A helical minibinder against an alpha/beta hydrolase fold protein

The starting design was a 66-residue minibinder whose three helices lay against a mostly helical patch on an alpha/beta hydrolase fold protein from the Terrabacteria group.

Target: MPLLDTATGRIAYDARGSGPAVVLLPSGAHHRRDYDALRALLPDRFRSIGIDWPGHGESPAGSRAADEPHLADLVEQILDQLAPDGAVLVGNSIGGNVAARTAARRPALVRGLMLVDSGGFEPPRLHSRMFCALMGRPWFARAVYPGFSRWYMRSRTSADRRARTDAIATTRTAAGLTAVTQMWHSFTLPEHDLRGLAGRITAPTVVVWGRHDPVLPLAAARNAHALIPGSSLVVIDSGHSPHTSDPASVAAHLVPLLDAAFPAKGPSTTRQ

Starting binder: SSSSQFGEDLKFYINFFADDDDDEDVDDFDDEELAELFLRRLRRFARRAGEDDEELIEEVRRLIRD

Predicted structure:
Amino acid sequence: MPLLDTATGRIAYDARGSGPAVVLLPSGAHHRRDYDALRALLPDRFRSIGIDWPGHGESPAGSRAADEPHLADLVEQILDQLAPDGAVLVGNSIGGNVAARTAARRPALVRGLMLVDSGGFEPPRLHSRMFCALMGRPWFARAVYPGFSRWYMRSRTSADRRARTDAIATTRTAAGLTAVTQMWHSFTLPEHDLRGLAGRITAPTVVVWGRHDPVLPLAAARNAHALIPGSSLVVIDSGHSPHTSDPASVAAHLVPLLDAAFPAKGPSTTRQ
Amino acid sequence: SSSSQFGEDLKFYINFFADDDDDEDVDDFDDEELAELFLRRLRRFARRAGEDDEELIEEVRRLIRD
């Protein structure tokens, strides 16, 4: 599997297909294989790129904390090297936060945006702030992740079950546990809140949300939809991970987004 | 009774950290009583994990005061 050099470490990735790029950003504790079922449904005319965050999957630990600003810096470097003409970004949870942040910071690199149960749009609540503080402690995260993953993941598909097993396994390595808890700590910081920058996102955007997500409520989905100009909202009968529970429904909205982001050549390409 | 969102959030954590032997009826607890019960159960859970994480306890106490 290839490794991409970045300023703060190496990132494992794989590319499938050819043509216009879609970059797939996983949730915390999860890795690029969460997208396998979705990627299998994409036409070969699109090049899908899955990445593993630092300390996750086949990526070694990085030299900086795995917080949301750092992960956005990594995605910019990934795009500059693997998709310099721009890509559609798909991100789940922290991956969605990072995708949205990248779309606001580097609009020329983000041709379209799909936010899947994404962090940063939720209203502030004591429950959320306290849980993120607890999960930022390695001893706590390690202890509760098996139960926590059963709580937010459905067991509808084999992809759901593999994703849950993988998330638990990430917390069982020193590098994985460190990165995961750094991600949870990032959620407690002011820069986690994307509601103030959402209006700067100009990319075509689809907000996809699991109806029964116990981690990020539908109120967060409605905030993202209200704040991101021209976006659409799709609610799927799933938990925190629509792309593993119902990849067909996610693909049904992703393919038109890709087509809109990368329109076929027409009269404008035959200019005289 | 105590149906505020703050109180409900605390009751969630009180239940999350409950033992089978715990039998407090929290329906009549005010927010301060709920906070103290939660912090007591969190400290117990940390000790059972072999941890003395007073930084976490203090951070949680600050969040409750906000």

Binder helix 1 ran from target Arg125 to Phe140, helix 2 covered target Met130, Leu134, Trp139 and Phe140, and helix 3 spanned target Arg129 to Trp139. Acidic binder residues paired with arginines around this hydrophobic patch. Below, residues numbered up to 66 are the binder's and higher numbers are the target's.

All structures, and all verdicts on whether binding rose, fell or held, came from computation rather than experiment. Each variant was built on the baseline, the best design up to that point, and compared with it.

Phe45→Leu lowered predicted affinity and was set aside. In helix 2, leucine still touched target Trp139 and Phe140, and binder Phe16 picked up Val144. The smaller aliphatic side chain probably covered the two aromatic rings less well than phenylalanine had.

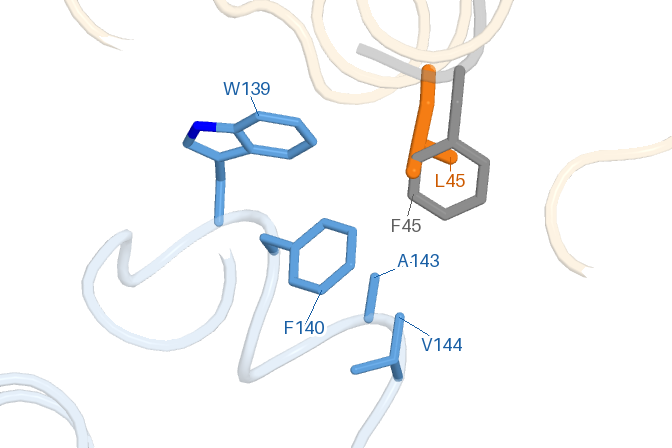
Phe45→Leu by target Trp139, Phe140, Ala143 and Val144, with the old side chain gray, the new one orange and target residues blue. Here and below, any dashes link polar atoms that lie close in one sampled model; the description keeps to bonds found in a majority of the models.

Phe6→Lys was predicted to stabilize the complex greatly and became the baseline. Both side chains rested on target Leu126 from helix 1, while binder Leu10 newly reached Met130 and Leu56 reached Ala133. Lysine can pack with its carbon chain and leave its charge in water, which may suit this edge position, though the contacts hardly explain so large a gain.

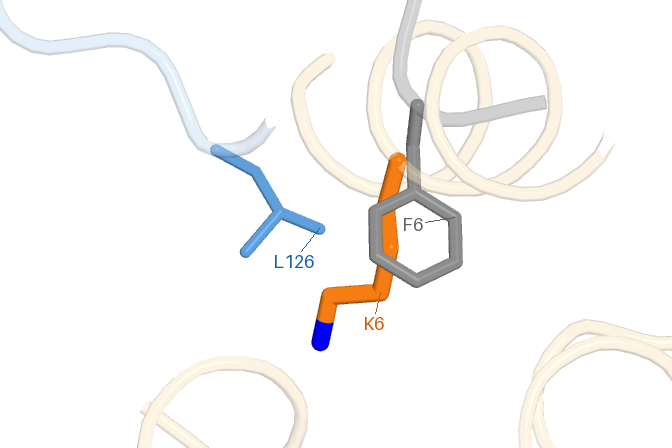
Phe6→Lys beside target Leu126.

With Phe12→Met, predicted affinity was about the same, and the baseline stood. Methionine took over the helix 1 contact with target His127, and binder Val60 settled against Met130. An aromatic partner for the histidine appeared unnecessary.

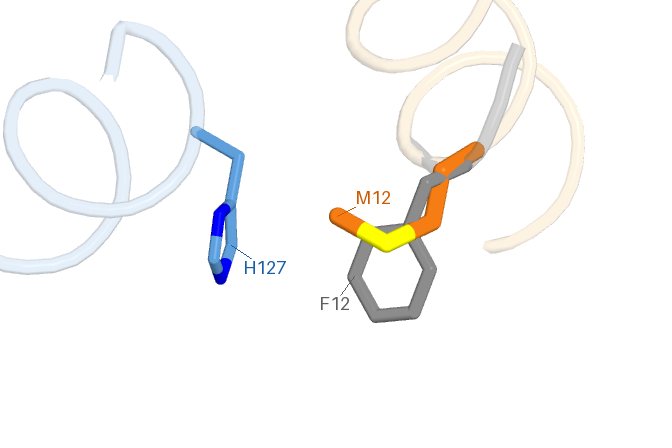
Phe12→Met beside target His127.

Phe16→Tyr + Leu56→Phe was predicted to destabilize the complex severely and was dropped. Tyr16 stayed on target Phe140, and Phe56 in helix 3 added Trp139 to leucine's contacts with Ala133, Leu134 and Arg137. However, the Asp53 hydrogen bond to Trp139, the Glu55 salt bridge to Arg137 and the Glu59 contact with Ala133 disappeared. The larger ring may have crowded these neighbors, but the new hydroxyl at 16 could also have contributed.

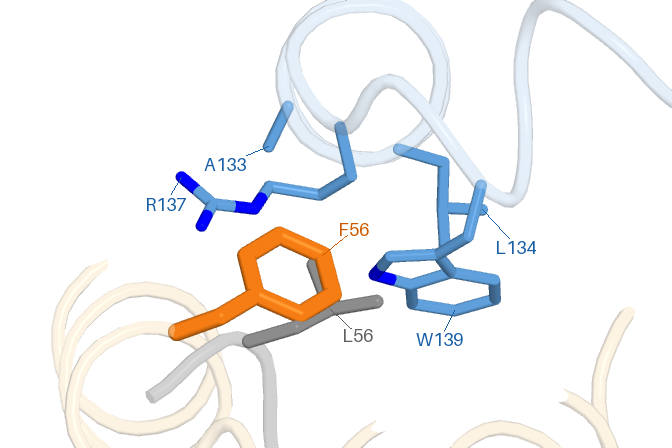
Leu56→Phe among target Ala133, Leu134, Arg137 and Trp139.

Val60→Gln raised predicted affinity and was carried forward. Valine in helix 3 had only grazed target Met130. The longer glutamine lay against Met130 and Leu134 and hydrogen-bonded to the Met130 backbone. That reach and polar anchor apparently outweighed the loss of Leu56's contact with Ala133.

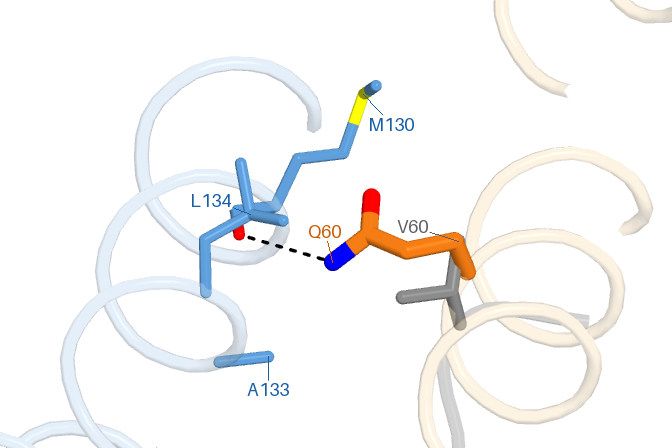
Val60→Gln near target Met130, Ala133 and Leu134.

For Phe17→Asn, predicted affinity was far lower, so phenylalanine stayed. Its ring had reached from helix 1 to target Phe140, whereas asparagine found no lasting partner, and the Glu55 salt bridge to Arg137 was lost too. A short polar amide was probably ill suited to these hydrophobic surroundings.

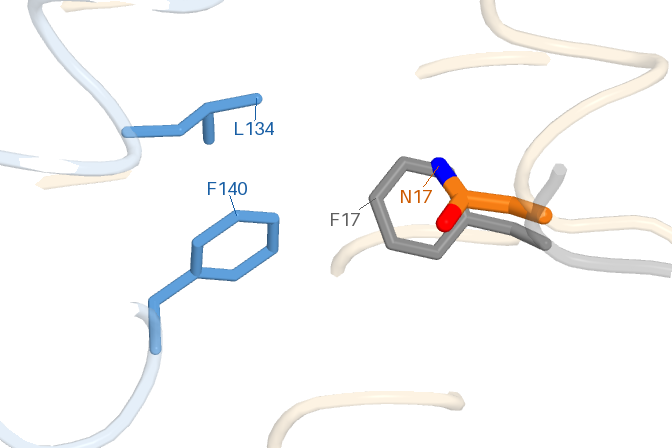
Phe17→Asn near target Leu134 and Phe140.

Leu10→Glu + Asp66→Phe was predicted to destabilize the complex heavily and was discarded. Glutamate in helix 1 gave up leucine's contact with target Met130. At the binder's C-terminus, phenylalanine merely brushed Arg129, where aspartate had formed a salt bridge. Each substitution removed a chemically matched pairing, and their shares of the loss could not be separated.

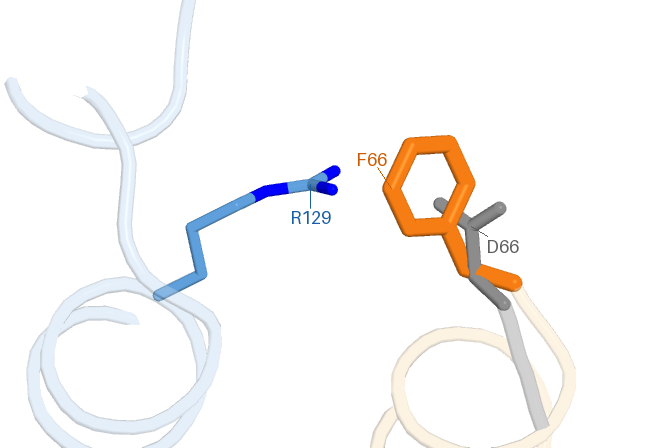
Asp66→Phe beside target Arg129.

Asp9→Thr + Ala49→His gave higher predicted affinity, and both entered the baseline. In helix 1, threonine surrendered aspartate's salt bridge to target Arg125 and hydrogen bond to the His127 backbone, but packed against Leu126 as well as His127. In helix 2, histidine kept alanine's contact with Trp139 and extended to Ala143. Binder Leu63 also gained Met130. Broader packing may have repaid the lost polar bonds, though neither substitution was tried alone.

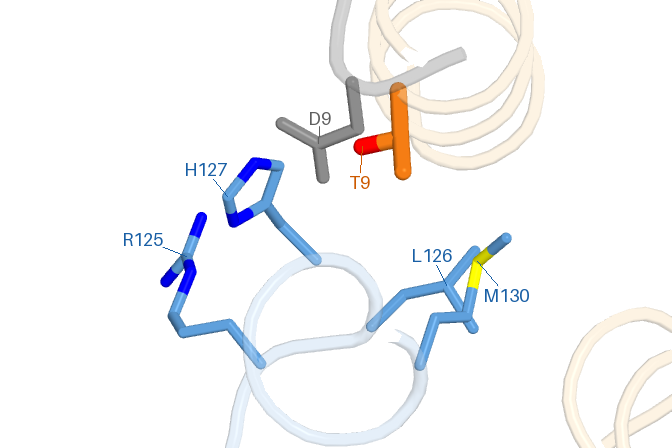
Asp9→Thr near target Arg125, Leu126, His127 and Met130.

Phe17→Leu left predicted affinity essentially unchanged and was not adopted. Like asparagine earlier, leucine made no steady target contact, although this time binder Phe16 reached Val144. The contrast suggests that hydrophobic character at 17 mattered more than touching Phe140, perhaps because it supported the binder's own packing.

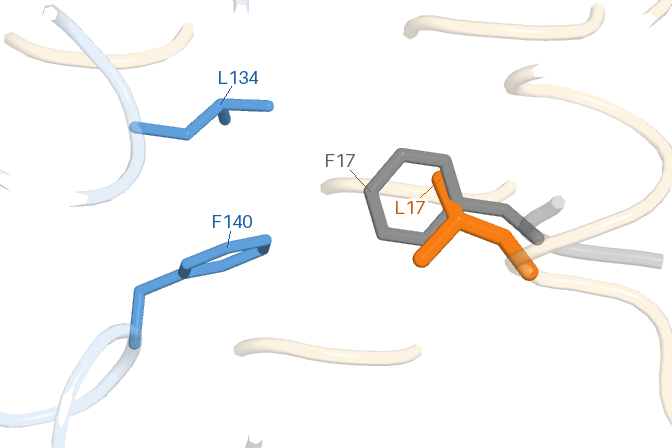
Phe17→Leu near target Leu134 and Phe140.

Predicted affinity fell with Tyr13→Leu, and tyrosine was retained. From helix 1 it had hydrogen-bonded to the backbone of target His127 and Phe131 while packing against both, along with Met130 and Leu134. Leucine touched only Met130, and nearby Thr9 and Phe12 lost Leu126 and His127 respectively. The ring and hydroxyl together seemed to seat this stretch of helix.

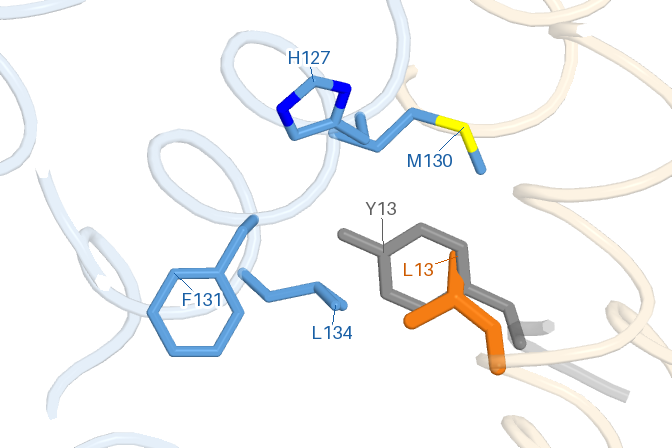
Tyr13→Leu among target His127, Met130, Phe131 and Leu134.

Glu51→Ala was predicted to destabilize the complex sharply and was not kept. Glutamate, in the loop between helices 2 and 3, had lain against target Trp139. The variant could not be placed on the target with confidence, so its contacts were unknown. One lost packing contact hardly explains this, and a role in shaping the loop is only a possibility.

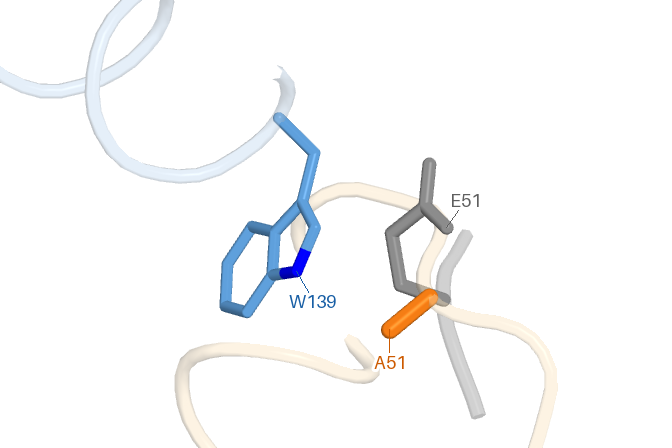
Phe-free close-up of Glu51→Ala beside target Trp139, with the variant laid onto the earlier design's pose.

Phe45→Tyr + Leu63→Lys gave much lower predicted affinity and was also dropped. Phe45 had contacted target Trp139 and Phe140, and Leu63 in helix 3 had contacted Arg129 and Met130. No reliable pose emerged for the variant. A hydroxyl against the aromatic patch, a positive charge beside Arg129, or both may have been responsible.

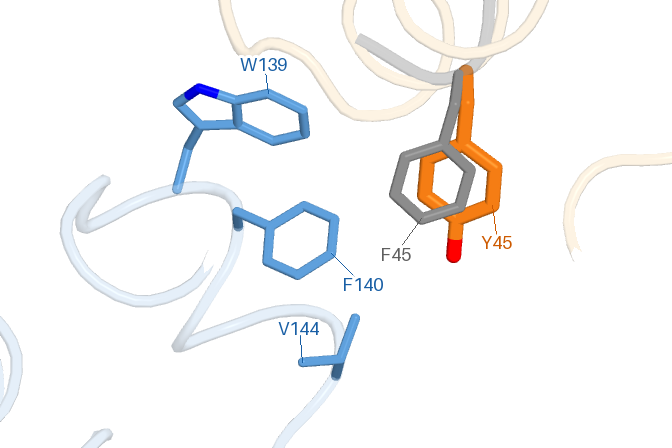
Phe45→Tyr near target Trp139, Phe140 and Val144, with the variant laid onto the earlier design's pose.

Leu56→Ala + Leu63→Ile had little effect on predicted affinity, leaving the baseline in place. Alanine kept target Arg137 but lost Leu134 and Trp139, while isoleucine preserved the contacts with Arg129 and Met130. Binder Tyr13 traded its hydrogen bond to the Phe131 backbone for one to His127 and left Leu134, and His49 left Trp139. Bulk at 56 seemed dispensable, at least alongside Ile63.

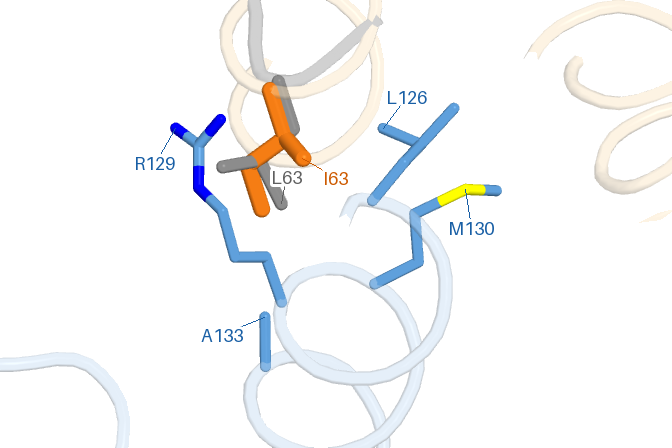
Leu63→Ile near target Leu126, Arg129, Met130 and Ala133.

Glu59→Arg was predicted to be roughly neutral for the complex and was not taken up. Either side chain leaned on target Ala133 from helix 3, although the variant lacked the Glu55 salt bridge to Arg137. Tolerance of a charge reversal suggests that this position packed through its carbon chain, with its tip in solvent.

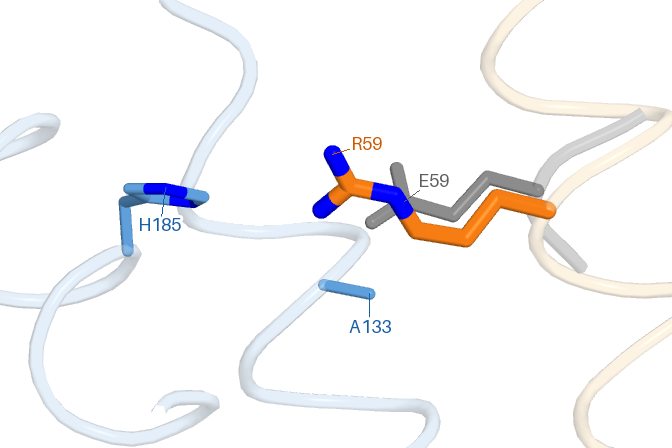
Glu59→Arg near target Ala133 and His185.

Phe12→Val also kept predicted affinity about level, and the baseline remained. The short valine no longer held target His127. Together with the methionine result, this implied that the contact from position 12 contributed little.

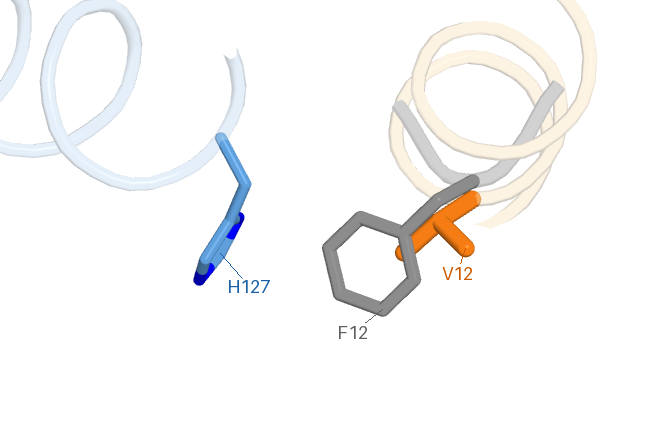
Phe12→Val beside target His127.

Leu42→Met resulted in lower predicted affinity and was left out. Both residues met target Leu134 from helix 2, and binder Phe16 gained Phe140. The contacts do not explain the decline, though branched leucine may have fitted more snugly than flexible methionine.

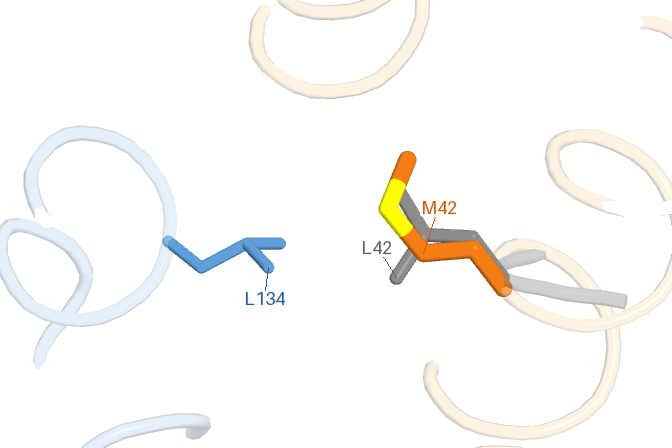
Leu42→Met beside target Leu134.

The best design overall carried Phe6→Lys + Asp9→Thr + Ala49→His + Val60→Gln. Its interface was modelled with confidence, and its predicted affinity was far higher than that of the starting design.

Final binder: SSSSQKGETLKFYINFFADDDDDEDVDDFDDEELAELFLRRLRRFARRHGEDDEELIEEQRRLIRD

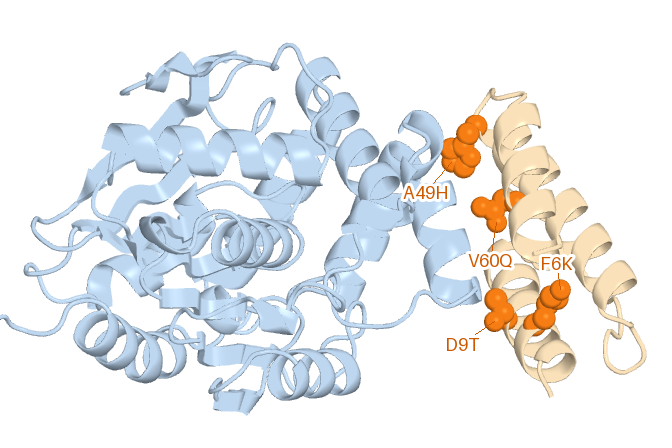
The whole final complex, with the target pale blue, the binder pale orange and side chains that differ from the start as orange spheres.

The predictions favored hydrophobic cover over target Met130, Leu134, Trp139 and Phe140, reinforced by hydrogen bonds to the target backbone. On the binder, that meant tyrosine at 13, glutamine at 60, leucine at 42, phenylalanine at 45 and a hydrophobic residue such as phenylalanine or leucine at 17. Glu51 beside Trp139 was worth preserving. At the edges, lysine was preferred to phenylalanine at 6, and Thr9 with His49 was favored as a pair. The final model also kept Asp53 and Glu55 facing Arg137, and Asp66 facing Arg129. Positions 12 and 59 tolerated change.

The predictions argued against shortening the side chains at 13, 45 or 51, methionine at 42 and polar asparagine at 17. They also disfavored Tyr16 with Phe56, Glu10 with Phe66, and Tyr45 with Lys63, although those warnings applied only to the pairs.